Substitutions in an antibody Fv modelled against an Smr domain-containing protein

The target, an Smr domain-containing protein from the PVC group, has the sequence: MRTIPEYDLHPRGTHVDAALASLERYVSSARAHGPALFAVITGYGSGGGTSRIKEAVLAACAVYRRQNHIRGYLDGEYAGDIFSMQALAFPRLAELPPLYKRSPNPGLVFICI

The starting Fv has the sequence: VH: QVQLQQSGADLVRPGASVKLSCTASGFSVNNNYIHWVKQRPEQGLEWIGRILPKFSFTKYAPKFQDKATLTADTSSNTAYLQLSSLTSEDTAVYYCGRIDENDSWGQGTTLTVSS VL: DIVMTQSQKLMSTSVGDRVSITCKASQIIIIVVAWYQQKPGQSPKPLIYLASNRFTGVPDRFTGSGSGTDFTLTINNVQSDDLADYFCLQKYSDPLTFGAGTKLELK

This is the structural model for those sequences.
Amino acid sequence: MRTIPEYDLHPRGTHVDAALASLERYVSSARAHGPALFAVITGYGSGGGTSRIKEAVLAACAVYRRQNHIRGYLDGEYAGDIFSMQALAFPRLAELPPLYKRSPNPGLVFICI
Amino acid sequence: QVQLQQSGADLVRPGASVKLSCTASGFSVNNNYIHWVKQRPEQGLEWIGRILPKFSFTKYAPKFQDKATLTADTSSNTAYLQLSSLTSEDTAVYYCGRIDENDSWGQGTTLTVSS
Amino acid sequence: DIVMTQSQKLMSTSVGDRVSITCKASQIIIIVVAWYQQKPGQSPKPLIYLASNRFTGVPDRFTGSGSGTDFTLTINNVQSDDLADYFCLQKYSDPLTFGAGTKLELK
Repeated sequence: MRTIPEYDLHPRGTHVDAALASLERYVSSARAHGPALFAVITGYGSGGGTSRIKEAVLAACAVYRRQNHIRGYLDGEYAGDIFSMQALAFPRLAELPPLYKRSPNPGLVFICI
Repeated sequence: QVQLQQSGADLVRPGASVKLSCTASGFSVNNNYIHWVKQRPEQGLEWIGRILPKFSFTKYAPKFQDKATLTADTSSNTAYLQLSSLTSEDTAVYYCGRIDENDSWGQGTTLTVSS
Repeated sequence: DIVMTQSQKLMSTSVGDRVSITCKASQIIIIVVAWYQQKPGQSPKPLIYLASNRFTGVPDRFTGSGSGTDFTLTINNVQSDDLADYFCLQKYSDPLTFGAGTKLELK
């Protein structure tokens, strides 16, 4: 079974700006050298909310998509839900390892180049 | 074979709290979103929220944010809906279910709030 | 919140007829609509997902169509067993919201 890289954007004490700088580096490296599909670990908000890092990462990915720097992104909350727009719109959904679809993880964002 | 078995009908007084249960068989609640839906007699369905038990990750409709608490116990494969500060407006049938390609709903629990 | 409007609360029909039940979303939701059937005293039963796909075991006479904001559930060759309430659901955006329902009855 193939795996994809997971890059942690929120080690203990990480500020949003540092997380976004790391995201930019990972996206830039992936555009130049691969991988074509990876995950970033953002965390999630307690009580069902979204963390500040996750909100910022999703917003940055939307910008990257508009600029055609990435082909798409998928909030891990929806990875196994073909009922949702996010999964429907993700170009490499079939290449996503099945575990991420059978066991959704709201602390992840998937990115494809 | 997939089944969601809900707790029996309940009659409670205003101001009390109640905890409704939803036990799954044929699948694990731990890795699946369990949704809760309210239906008042002769009315449509209202989505209360969902829980992903593995992460205790919950989402609530705004109108239920201060009314409902969703929890789960993975060892008993059971999801729970707790309703607080009960009023007559909480008299309804409550369903648990999956709302995905493997859609499955419990039989409903009738809650009556009466003085 | 996205409002799902079923403008017809009650529809009367005859066995063998073709019936169309409509649902309108308050904003574009592309195709992220499901349809449910509910008979008295029973839980909702799924019929259609993503506007037009039938759930396993749903008879061919149930078809779904539409995109954007306007969606239709069509029941061809209505059977007496089709007496029920019918609800649309959007899953495009939280909170999930249902239409108020359309009751189908026989003349």

Binder residues are marked HC (heavy chain) or LC (light chain), and unmarked residues belong to the target. Numbering is sequential along each chain. All structures and binding outcomes here are computed, and none comes from an experiment.

The site consists mostly of loops. In the starting model, CDR-H2 lies against Y44, G47, G48 and the P104 to P106 stretch, and forms salt bridges with the helix residue E77. The light chain surrounds the hydrophobic F83 and M85, next to the acidic D81. The starting Fv is the initial lead.

HC Y33K yields a tighter predicted binder. The CDR-H1 tyrosine hydrogen-bonds to the E77 backbone and touches P104, whereas the lysine lies along E77 and forms a salt bridge with D81. An unfavorable approach of LC D94 to E77 also disappears. A positive charge appears to suit this acidic patch, and the mutant becomes the current lead.

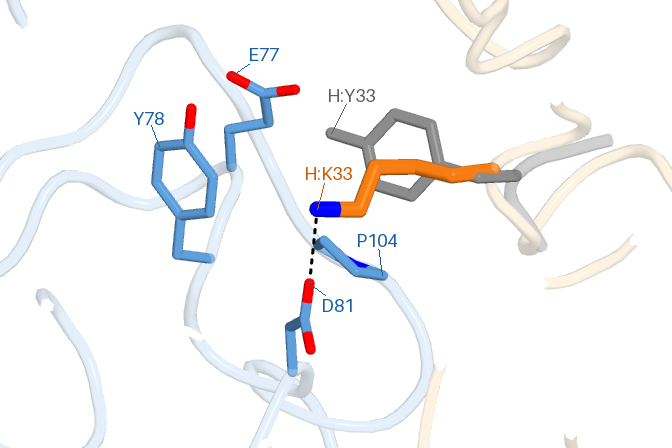
HC Y33K is shown near E77, D81 and P104, with the old side chain gray, the new one orange and target residues blue. Throughout, dashed lines are the polar contacts of just the one model drawn; the text counts only contacts that most of the models share.

The mutant combining HC F57Q, HC K59L and HC E101K is predicted to underperform the current lead by a wide margin. In the lead, HC F57 rests against Y44, E77 and P106, HC K59 pairs with E77, and HC E101 touches I82 and F83. The mutant cannot be placed reliably on the target, so its contacts are unknown and no single substitution can be blamed.

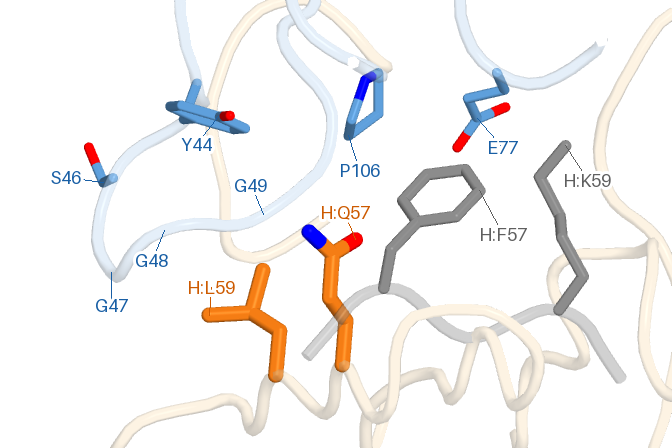
HC F57Q and HC K59L are shown with Y44, E77 and P106.

On the prediction, HC F55Y with HC F57Y would leave binding about the same. HC Y55 keeps the phenylalanine's contacts with Y44, N105 and P106, while HC Y57 keeps its predecessor's and also reaches G48 and G49. The rings seem to matter more than the added hydroxyls, and the pair is not retained.

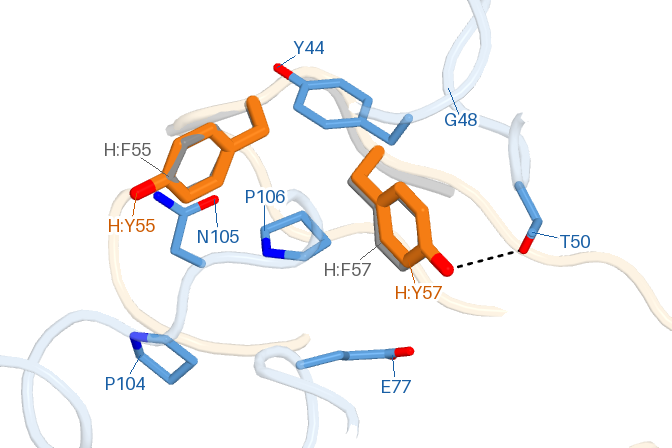
HC F55Y and HC F57Y are shown with Y44, G48, N105 and P106.

Together, HC V29F, HC F57Y and LC I30D give a much tighter predicted binder. HC 29 has no stable target contact with either side chain, HC Y57 adds G48 to its neighbors, and LC D30 touches M85 as the isoleucine did. Elsewhere, HC N31 gains R102 and LC V32 gains F83, while HC L52 leaves P104 and HC F55 loses a backbone hydrogen bond to Y44. These modest shifts do not explain so large a gain or identify its source. All three substitutions enter the current lead.

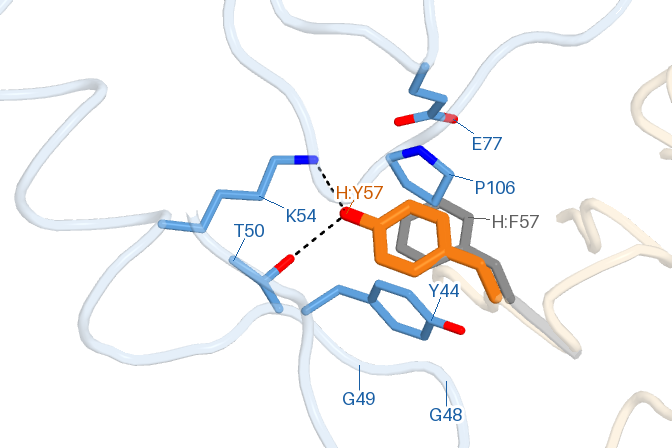
HC F57Y is shown with Y44, G48, E77 and P106.

HC Y57A falls far short of the current lead in the model. The tyrosine spans Y44, G48, E77 and P106, but alanine reaches only G48. The hydrogen bond from HC R50 to Y78 also goes, as do the contacts of HC L52 with P106 and LC D30 with M85. The ring probably both fills this space and steadies the surrounding interface.

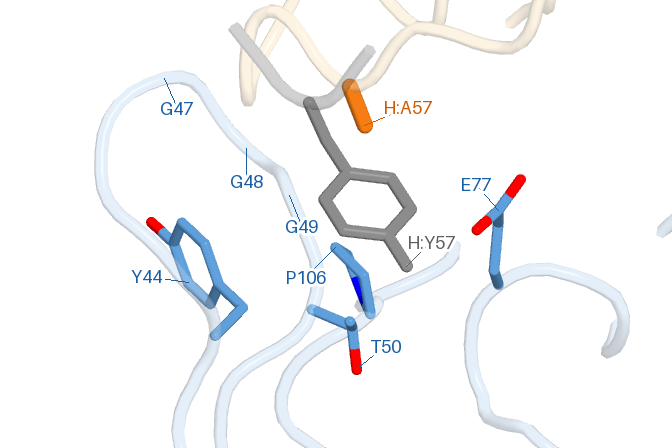
HC Y57A is shown with Y44, G48, E77 and P106.

Combining HC N31Q, HC F55V and LC K91N is expected to make binding much weaker. HC Q31 loses the contact with R102 and the hydrogen bond to S103, and the smaller HC V55 no longer reaches N105. LC K91, in CDR-L3, pairs with D81, lies against F83 and hydrogen-bonds to its backbone, whereas the short, neutral asparagine only grazes that loop. Any of these losses could contribute.

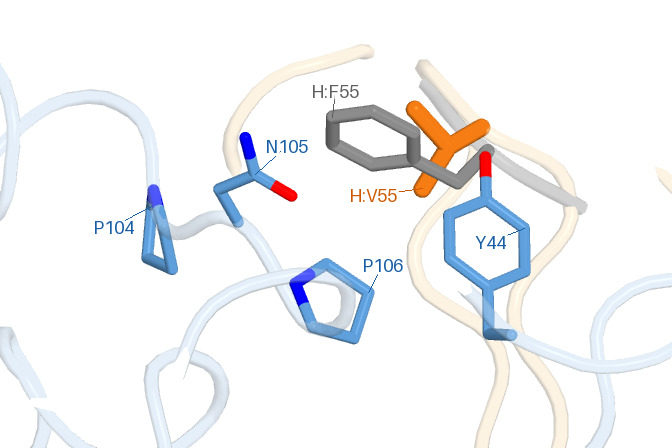
HC F55V is shown with Y44, N105 and P106.

The set HC N31D, HC Y57V and LC V32D produces a much looser modelled binder. HC D31 preserves the asparagine's contacts, but HC V57 gives up G48 and E77, and LC D32 keeps M85 while losing F83. The salt bridge between HC K33 and D81 also breaks. Despite some new contacts elsewhere, removing the ring and placing a charge beside a hydrophobic patch are both plausible costs.

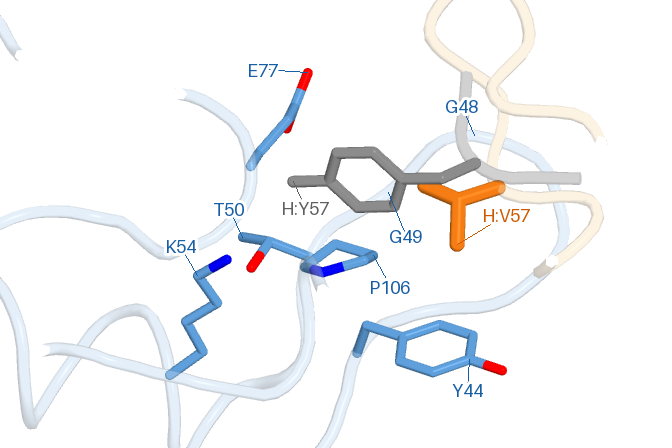
HC Y57V is shown with Y44, G48, E77 and P106.

LC A34L is predicted to perform like the current lead. Both side chains touch F83. The heavy chain picks up contacts with E77, F83 and P104, but LC V32 loses F83, so the extra bulk may simply redistribute the packing. Alanine is kept.

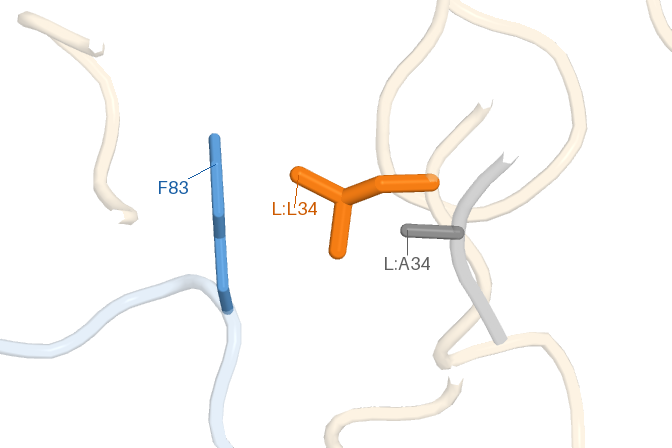
LC A34L is shown with F83.

By the calculation, HC F55Q, HC K59S and HC E101I together would weaken binding sharply. HC Q55 hydrogen-bonds to the P104 backbone and still meets P106, but loses Y44 and N105. HC S59 gives up only a marginal contact with T50. HC I101 shifts from I82 to F83 and removes a like charge near D81. That relief does not rescue the mutant, and the missing HC 55 ring is a likely, though unisolated, cause.

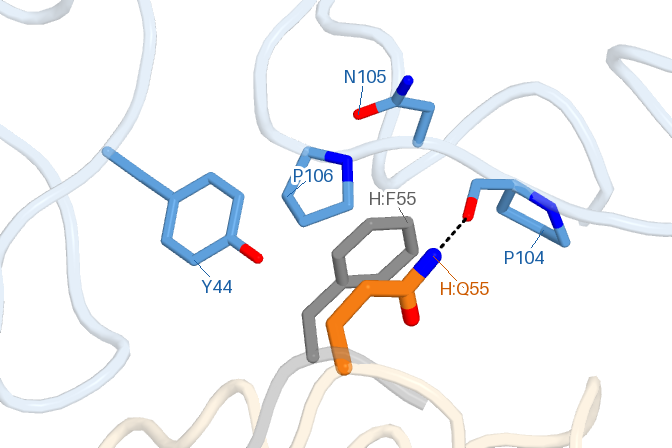
HC F55Q is shown with Y44, P104, N105 and P106.

LC V32I with LC Y49M yields a tighter predicted binder. The larger isoleucine in CDR-L1 keeps F83 and M85 and extends to S84, while the framework methionine takes over the tyrosine's contact with F83. HC K33 also gains a hydrogen bond to the E77 backbone. A closer nonpolar fit around this loop may explain the gain, and both substitutions join the current lead.

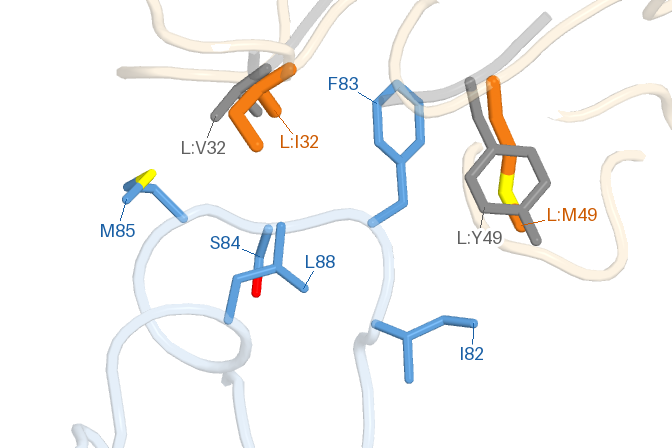
LC V32I and LC Y49M are shown with F83, S84 and M85.

The HC S56G and LC K91R mutant greatly underperforms the current lead in the prediction. HC 56 has no lasting target contact before or after. LC R91 keeps the salt bridge with D81 but loses both the packing and the backbone hydrogen bond with F83. LC I32 also leaves S84, and LC A34 leaves F83. Charge alone seems insufficient at LC 91, although glycine could also be loosening CDR-H2.

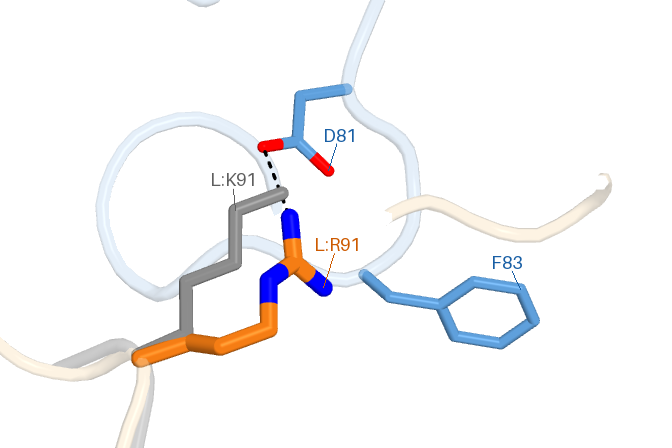
LC K91R is shown with D81 and F83.

HC E101Y is computed to make binding weaker. This CDR-H3 position touches I82 with either side chain, so the ring gains no new partner. Meanwhile HC K33 loses its hydrogen bond to the E77 backbone and LC I32 loses S84, which suggests that the bulk disturbs nearby contacts.

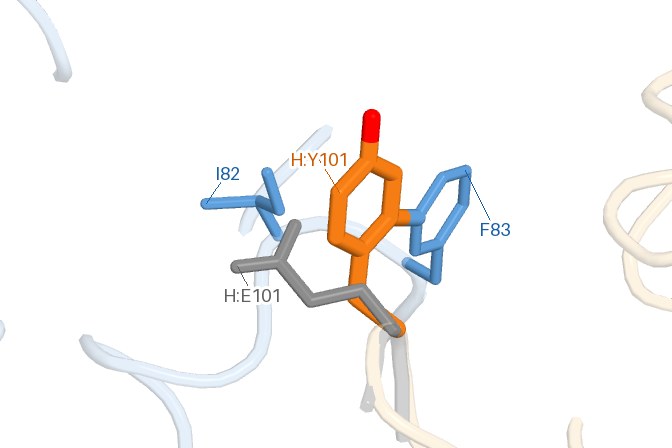
HC E101Y is shown with I82 and F83.

HC F55Y alone gives a predicted binder equivalent to the current lead. Either ring sits against Y44, N105 and P106, and the hydroxyl adds no interaction. Phenylalanine is kept.

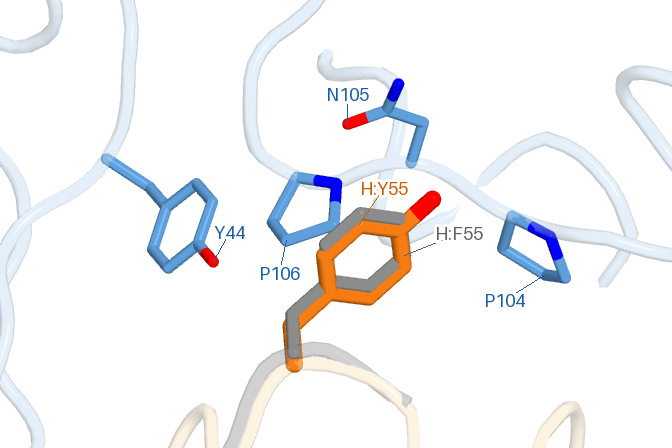
HC F55Y is shown with Y44, N105 and P106.

With HC R50N, HC S56N and LC Y92E, the modelled binder underperforms the current lead. HC N50 loses the arginine's salt bridge with E77 and hydrogen bond to Y78, HC 56 still has no stable contact, and LC E92 only brushes M85, where the tyrosine packed. HC K59 leaves T50 to take over the arginine's partners, and HC Y57 hydrogen-bonds to E77, but HC K33 loses its bonds to D81 and the E77 backbone. The rearrangement appears to compensate only in part.

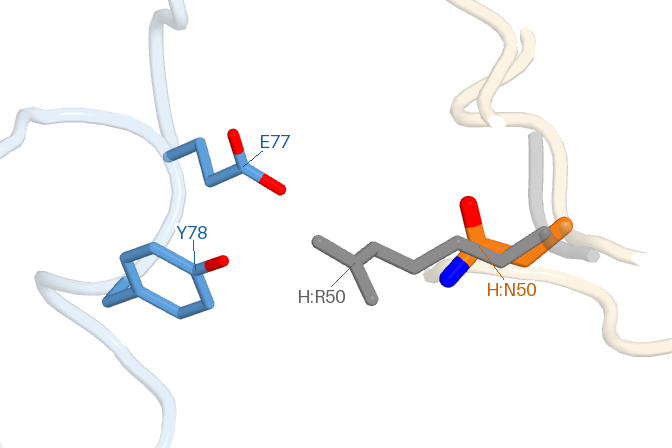
HC R50N is shown with E77 and Y78.

On the prediction, HC F55Y with HC Y57A would make binding weaker. HC Y55 again keeps the phenylalanine's contacts. HC A57 touches only G48, losing Y44, E77, P106 and a hydrogen bond to K54 of the target. Since HC F55Y alone is neutral and HC Y57A was harmful earlier, the alanine is the probable cause.

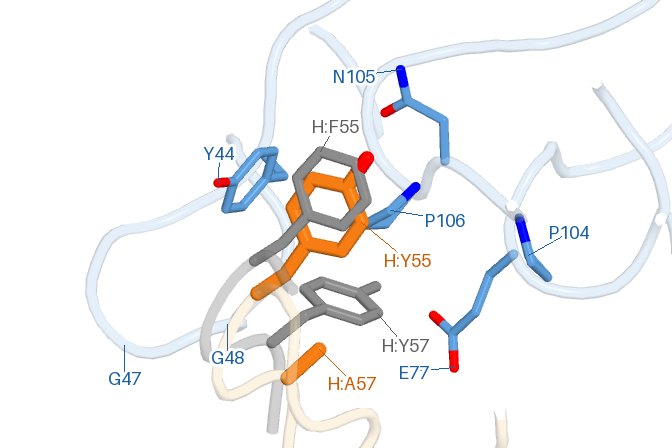
HC F55Y and HC Y57A are shown with Y44, G48, E77 and P106.

The best design overall carries HC V29F, HC Y33K, HC F57Y, LC I30D, LC V32I and LC Y49M. It is predicted to bind far better than the starting Fv, with a confidently modelled interface.

Its sequence is: VH: QVQLQQSGADLVRPGASVKLSCTASGFSFNNNKIHWVKQRPEQGLEWIGRILPKFSYTKYAPKFQDKATLTADTSSNTAYLQLSSLTSEDTAVYYCGRIDENDSWGQGTTLTVSS VL: DIVMTQSQKLMSTSVGDRVSITCKASQIIDIIVAWYQQKPGQSPKPLIMLASNRFTGVPDRFTGSGSGTDFTLTINNVQSDDLADYFCLQKYSDPLTFGAGTKLELK

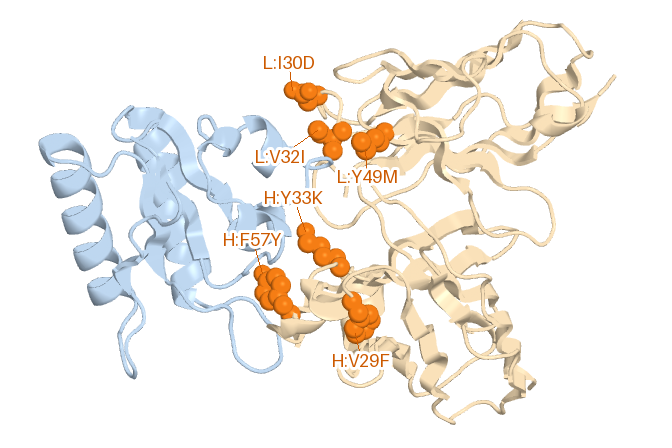
The final complex is shown with the target pale blue, the binder pale orange and the side chains that differ from the start as orange spheres.

The predictions favor a binder that serves three patches. At Y44 and P106, they favor aromatic rings at HC 55 and HC 57, most clearly at HC 57, with HC N31 hydrogen-bonding to nearby S103. At E77 and D81, they favor positive side chains: lysine at HC 33, arginine at HC 50, and lysine at LC 91, where it also fits against F83. Around F83 and M85, they favor hydrophobic cover from LC I32, LC M49, LC L50 and LC Y92. They argue against small or nonaromatic residues at HC 55 and HC 57, and against tyrosine at HC 101. Acidic residues at LC 32 or LC 92 and replacements for LC K91 also look best avoided, though these are seen only in combination with other substitutions.